Researcher: The target is adenylate kinase from Chryseobacterium.

Target sequence: MFDNIYFLGGIHGSGKGNTAKKILSKSNLIHLEASKVLKWEYISNRENKKVDNITFTQDKLIVNLGKIVTNNNQFLLDGHYCLINKQEEIEKVPLETFIKINPISLSIKIDEPTKIKKRLEQRDSKFYDLDFLIHFQDEEVKYAKFLADYLKKPLFVLNKDLENLLKHIKDENPS

Starting minibinder sequence: ETLEEMMANMAGPEPQRQIREFIDEVLDELEDPREARELIDILLIFLEAQLASGRYSPEEQEFIRQLRANAEDRRAALQ

Modeller: All structures and changes in binding discussed here are predictions, not measurements.

Researcher: The first design is Leu39Val, in the binder's third helix, where leucine rests against target Ile43. Does it gain or lose predicted affinity relative to the starting design, our reference?

Modeller: It loses predicted affinity. No reliable bound arrangement emerges, so I can only infer that valine's shorter reach is a handicap in this version of the binder.

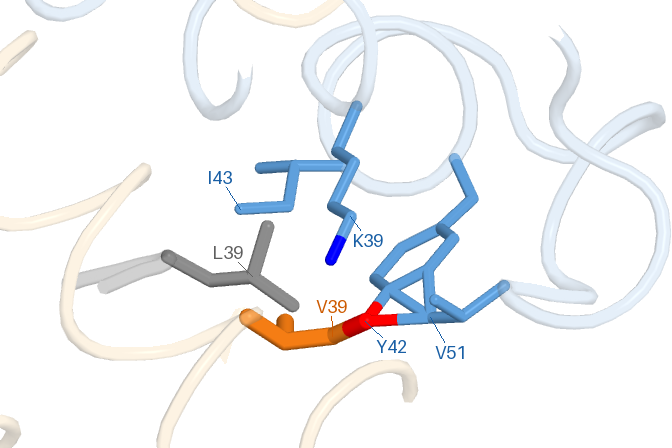
Leu39Val, with the old side chain gray, the new one orange, and target residues including Lys39, Tyr42 and Ile43 blue. Each close-up shows one of several predicted models, with close polar atoms joined by dashes; the discussion ignores those that don't recur across predictions.

Researcher: Next is Glu4Arg/Phe46Tyr. Glu4, in the first helix, forms a salt bridge with target Lys67, while Phe46, in the third, meets target Trp40. Is the pair harmful or helpful to the complex?

Modeller: Harmful, as modelled, and the binder's placement is uncertain. Arginine may be repelled by Lys67, but this design cannot separate the substitutions.

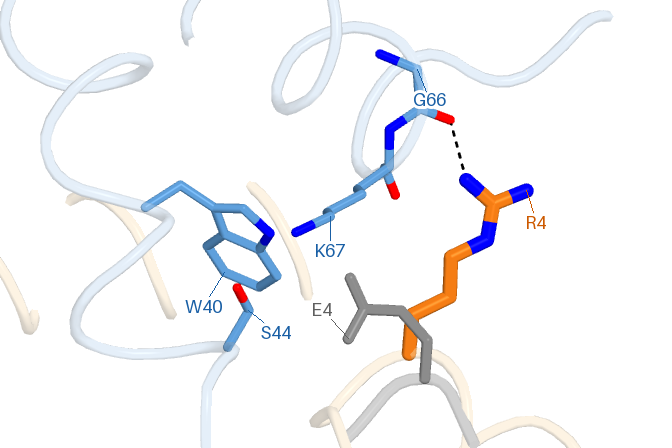
Glu4Arg with target Trp40, Ser44 and Lys67.

Researcher: Tell me what Ile42Glu/Glu72Lys does to affinity. Ile42 lies against target Lys36 and Trp40; Glu72, in the fourth helix, makes no lasting target contact.

Modeller: It lowers predicted affinity sharply, leaving no dependable pose. I suspect the cost of burying a charge against Trp40, though a contribution from Lys72 cannot be excluded.

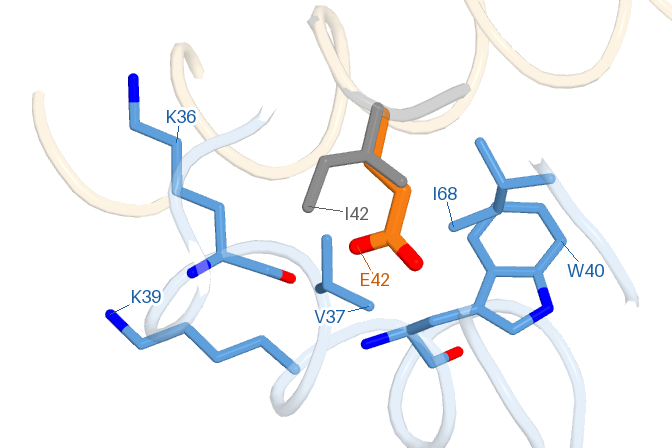
Ile42Glu, overlaid on the earlier design's pose, with target Lys36, Val37 and Trp40.

Researcher: Would Glu4Ile/Leu39Ala be expected to raise or lower binding? The original residues touch target Lys67 and Ile43, respectively.

Modeller: Lower it, most likely by a lot. The model finds no convincing fit. Isoleucine cannot form a salt bridge and alanine offers little hydrophobic surface, so either or both could be responsible.

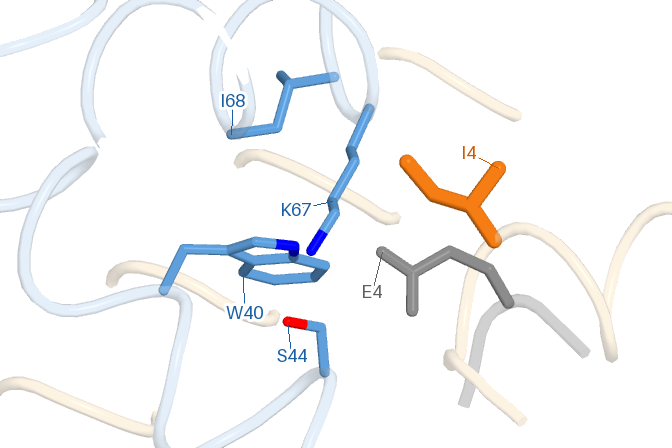
Glu4Ile with target Trp40, Ser44 and Lys67.

Researcher: Is Phe46Thr, which replaces the ring lying against target Trp40, an improvement over the reference?

Modeller: No, it's a predicted step backward, with the pose unresolved. Small, polar threonine probably cannot cover tryptophan as an aromatic ring does.

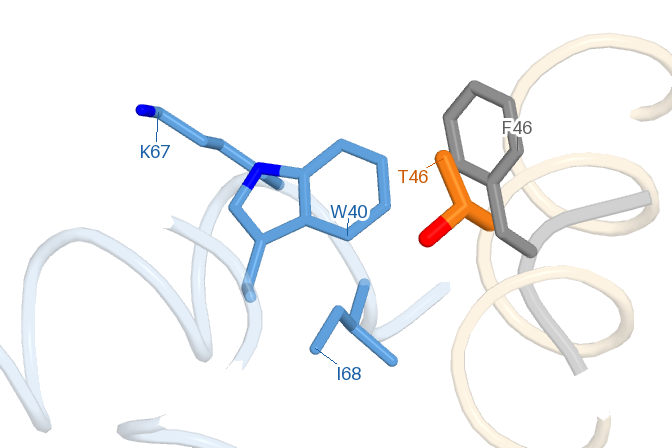
Phe46Thr with target Trp40, Lys67 and Ile68.

Researcher: Phe22, in the second helix, leans on target Ile43 and Arg46. Is Phe22Met bad news for binding?

Modeller: Yes, the prediction is bad news. The new contacts are uncertain, but flexible methionine may be a poor substitute for a flat, rigid ring.

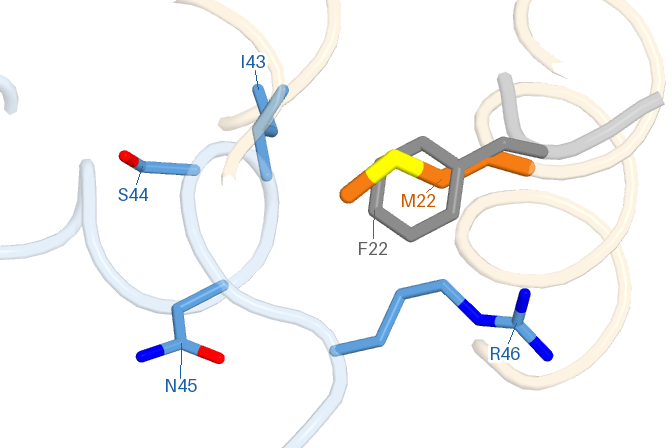
Phe22Met with target Ile43, Ser44 and Arg46.

Researcher: Phe22Tyr/Phe46Tyr changes the ring beside target Ile43 and Arg46 and the one beside Trp40. Does it gain or lose affinity?

Modeller: It gains predicted affinity and becomes the reference. Tyr22 keeps the old packing and hydrogen-bonds to the target backbone at Ile43 and Arg46. Tyr46 touches target Ile68 as well as Trp40. Binder Ile42 also reaches target Val37, and binder Leu43 meets target Ile43. Keeping the rings while adding a backbone anchor plausibly helps, though neither tyrosine earns the credit alone. Since Tyr46 is accommodated here, Arg4 looks the likelier culprit in Glu4Arg/Phe46Tyr.

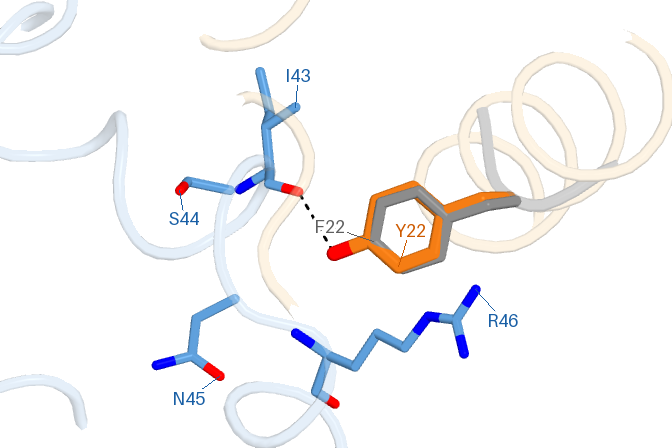
Phe22Tyr with target Ile43, Ser44 and Arg46.

Researcher: In this reference, Leu39 touches target Lys39, Tyr42 and Ile43. Is Leu39Val harmful or helpful here?

Modeller: Helpful, by prediction, so it joins the reference. Valine keeps Tyr42 and Ile43 but leaves target Lys39, which gains a salt bridge to binder Glu35. Binder Leu3 shifts from target Ser44 to Ile43. The same substitution fared worse in the starting design, so perhaps the smaller side chain fits only once the tyrosines settle the pose.

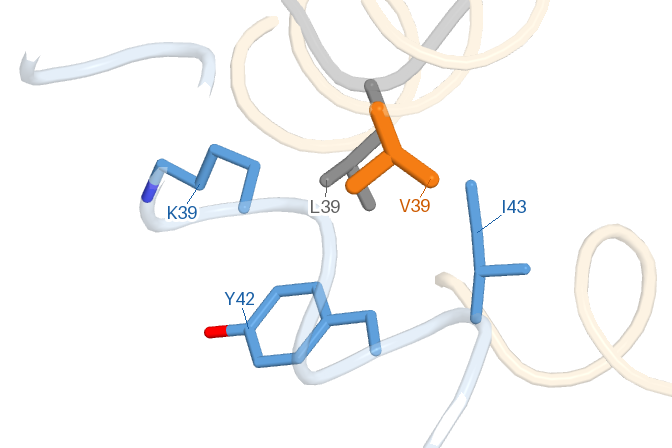
Leu39Val with target Lys39, Tyr42 and Ile43.

Researcher: Both glutamates changed in Glu35Asp/Glu38Asp form salt bridges with target Lys39, and Glu35 also touches and hydrogen-bonds to target Tyr42. What does the pair do to affinity?

Modeller: It raises predicted affinity, and both substitutions carry forward. The salt bridges survive, Asp38 also contacts target Lys36, and binder Leu3 regains a backbone hydrogen bond with target Ser44. Asp35 still touches Tyr42, without the hydrogen bond. Shorter acids may pair with the lysine while giving up less flexibility, but their separate effects are unknown.

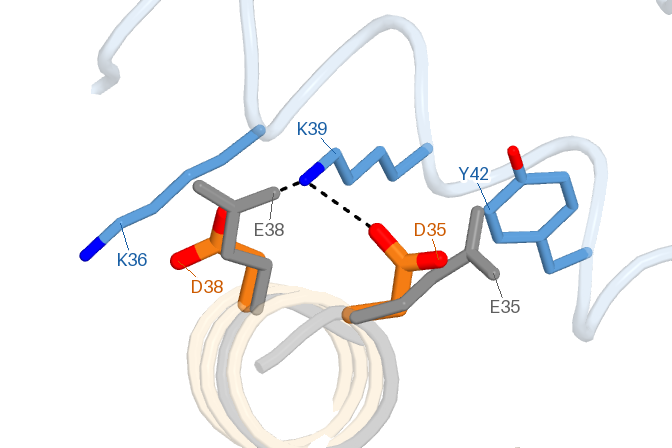
Glu35Asp/Glu38Asp with target Lys36, Lys39 and Tyr42.

Researcher: Glu4 now hydrogen-bonds to target Trp40 and Ser44 besides pairing with Lys67, and Asp35 meets target Lys39 and Tyr42. Would Glu4Gln/Asp35Glu raise or lower binding?

Modeller: Lower it considerably, according to the prediction. Gln4 merely touches Lys67. Binder Leu3 and Tyr22 lose their hydrogen bonds to target Ser44, and Tyr22 slips off target Ile43. Glu35 keeps the salt bridge and recovers the bond to Tyr42, so I suspect position 4, without being able to isolate it.

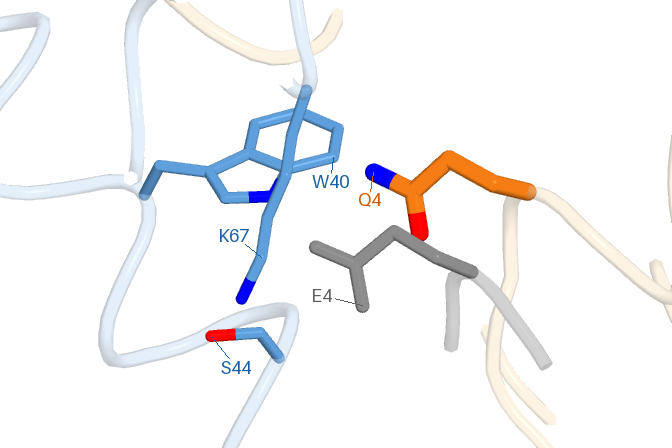
Glu4Gln with target Trp40, Ser44 and Lys67.

Researcher: Is Asp35Trp an improvement? It replaces the acid that pairs with target Lys39 and touches Tyr42.

Modeller: No, it's computed to be a step backward. Tryptophan lies against Lys39 without a salt bridge, and binder Leu3, Tyr22 and Leu43 all lose touch with target Ile43. The missing charge and added bulk probably both matter.

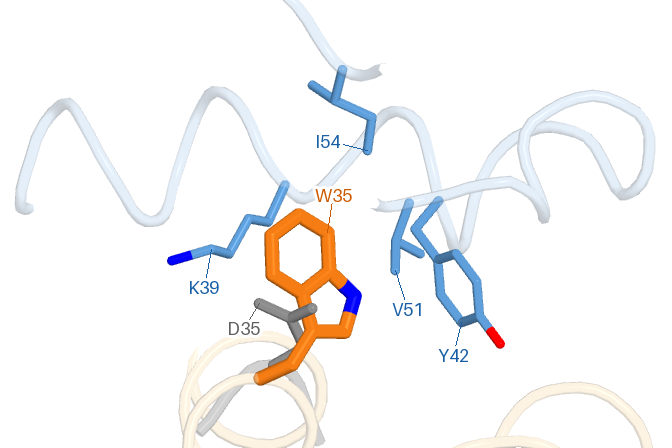
Asp35Trp with target Lys39, Tyr42 and Val51.

Researcher: Ala49, farther along the third helix, touches target Thr70. Is Ala49Leu bad news for binding?

Modeller: No, it's good news in the model, and this becomes the reference. Leucine reaches target Ile68, Asn73 and Phe75, apparently filling a largely hydrophobic patch that alanine cannot. Elsewhere, binder Ile23 picks up target Ile43, while binder Glu29 leaves target Lys49.

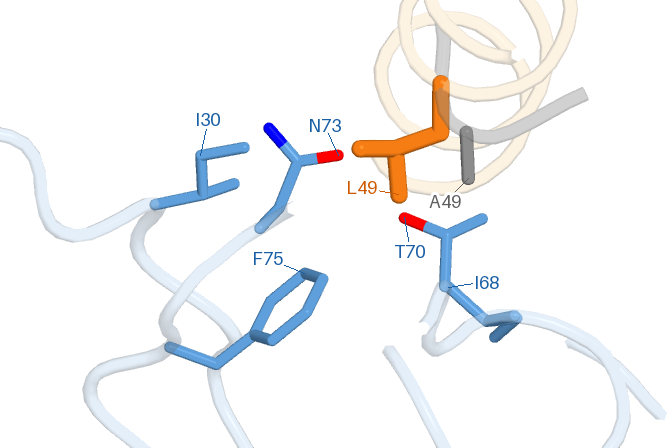
Ala49Leu with target Ile68, Thr70, Asn73 and Phe75.

Researcher: Does Glu4Met/Asp35Glu gain or lose affinity? Here Glu4 hydrogen-bonds to target Trp40 and Ser44 and touches Lys67, while Asp35 still meets target Lys39 and Tyr42.

Modeller: It loses predicted affinity. Met4 retains only the Lys67 contact, and Glu35 hydrogen-bonds to Tyr42 but forms no salt bridge. Binder Leu3 again loses its backbone bond to target Ser44. That suggests Glu4 steadies the first helix, although the longer acid at 35 may share the blame.

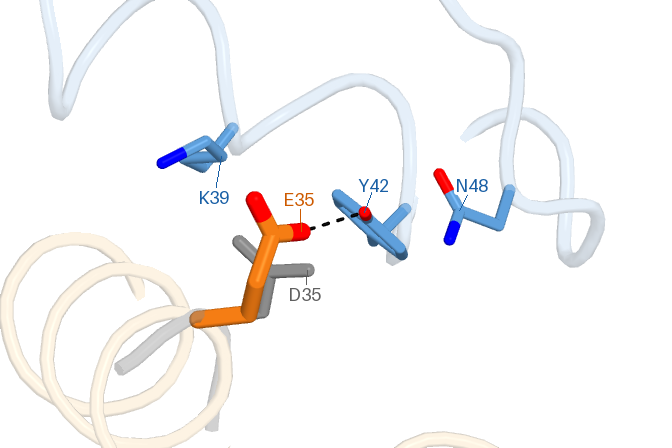
Asp35Glu with target Lys39, Tyr42 and Asn48.

Researcher: Is Leu49Trp harmful or helpful, given that leucine sits against target Ile68, Asn73 and Phe75?

Modeller: It's predicted to be very harmful. Tryptophan abandons those partners for target Thr70. Binder Ile45 also loses target Leu32, and binder Asp41 no longer rests on target Lys36. The ring seems too large for the patch and may displace the helix.

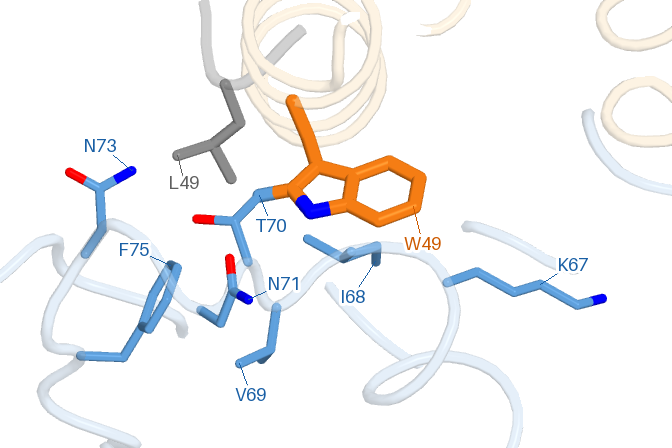
Leu49Trp with target Ile68, Thr70, Asn73 and Phe75.

Researcher: Tell me what Ile42Ala/Leu49Ala does. Ile42 contacts target Lys36, Val37, Trp40 and Ile68, and Leu49 contacts target Ile68, Asn73 and Phe75.

Modeller: It lowers predicted affinity greatly. Ala42 only grazes Lys36 and Trp40, Ala49 falls back to target Thr70, and binder Asp35 loses target Tyr42. Alanine at 49 already compared poorly with leucine, and hollowing out position 42 probably adds to the loss.

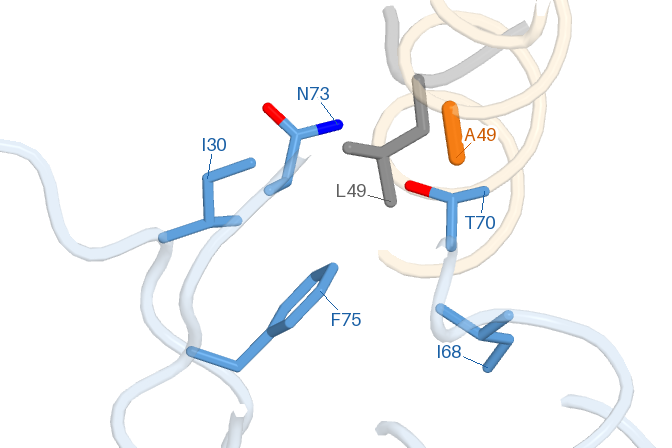
Leu49Ala with target Ile68, Thr70, Asn73 and Phe75.

Researcher: Val26, in the second helix, touches target Ile43. Would Val26Thr raise or lower binding?

Modeller: Neither; predicted binding is about unchanged, and the reference keeps valine. Threonine holds the Ile43 contact, which binder Leu27 now shares. Its similar branched shape is probably enough here.

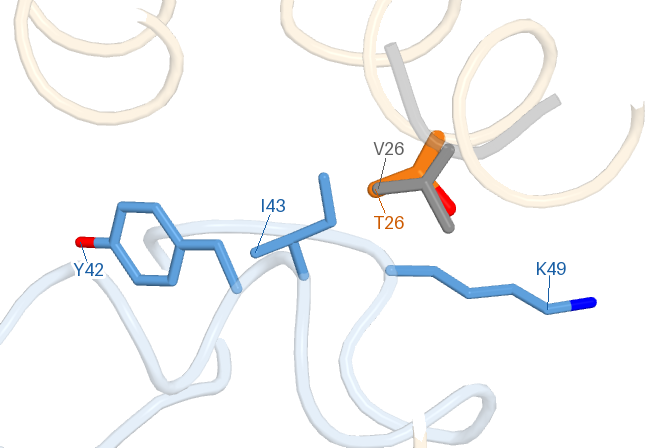
Val26Thr with target Tyr42, Ile43 and Lys49.

Researcher: Which design is best overall?

Modeller: The one carrying Phe22Tyr/Glu35Asp/Glu38Asp/Leu39Val/Phe46Tyr/Ala49Leu. It is predicted to bind far better than the starting design, and its interface is modelled with confidence.

Final sequence: ETLEEMMANMAGPEPQRQIREYIDEVLDELEDPRDARDVIDILLIYLELQLASGRYSPEEQEFIRQLRANAEDRRAALQ

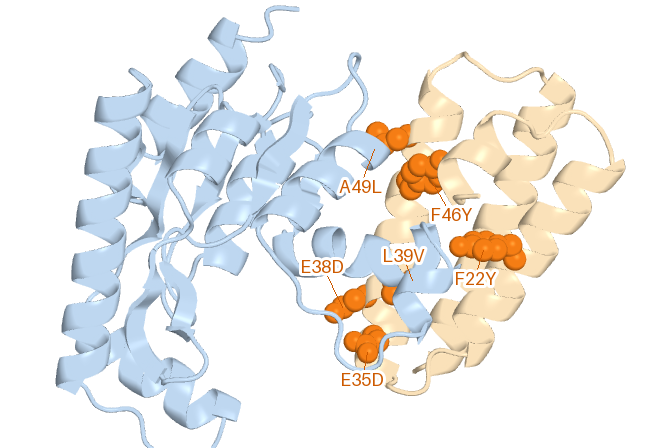
The final complex, with the target pale blue, the binder pale orange and side chains that differ from the start as orange spheres.

Researcher: What does this target want from a binder?

Modeller: The predictions favor a hydrophobic core over target Trp40, Ile43 and Ile68. In the binder, that means isoleucine at 42, aromatic rings at 22 and 46, and a medium-sized side chain such as leucine at 49, reaching target Phe75. Tyrosine at 22 can also bond to the target backbone. Valine at 39 is favored only in the background containing both tyrosines, while 26 accepts valine or threonine.

Around that core, they favor acids facing the target's basic residues: aspartates at 35 and 38 for Lys39, Asp41 for Lys36, and Glu25 and Glu29 for Arg46, though those at 25, 29 and 41 are never varied. Glu4 is worth keeping for its hydrogen bonds to target Trp40 and Ser44. Every design replacing it is predicted to bind worse, albeit always with another substitution present.

The predictions argue against methionine at 22, threonine at 46, tryptophan at 35 or 49, alanine at 49 and, less certainly, a charged or tiny residue at 42.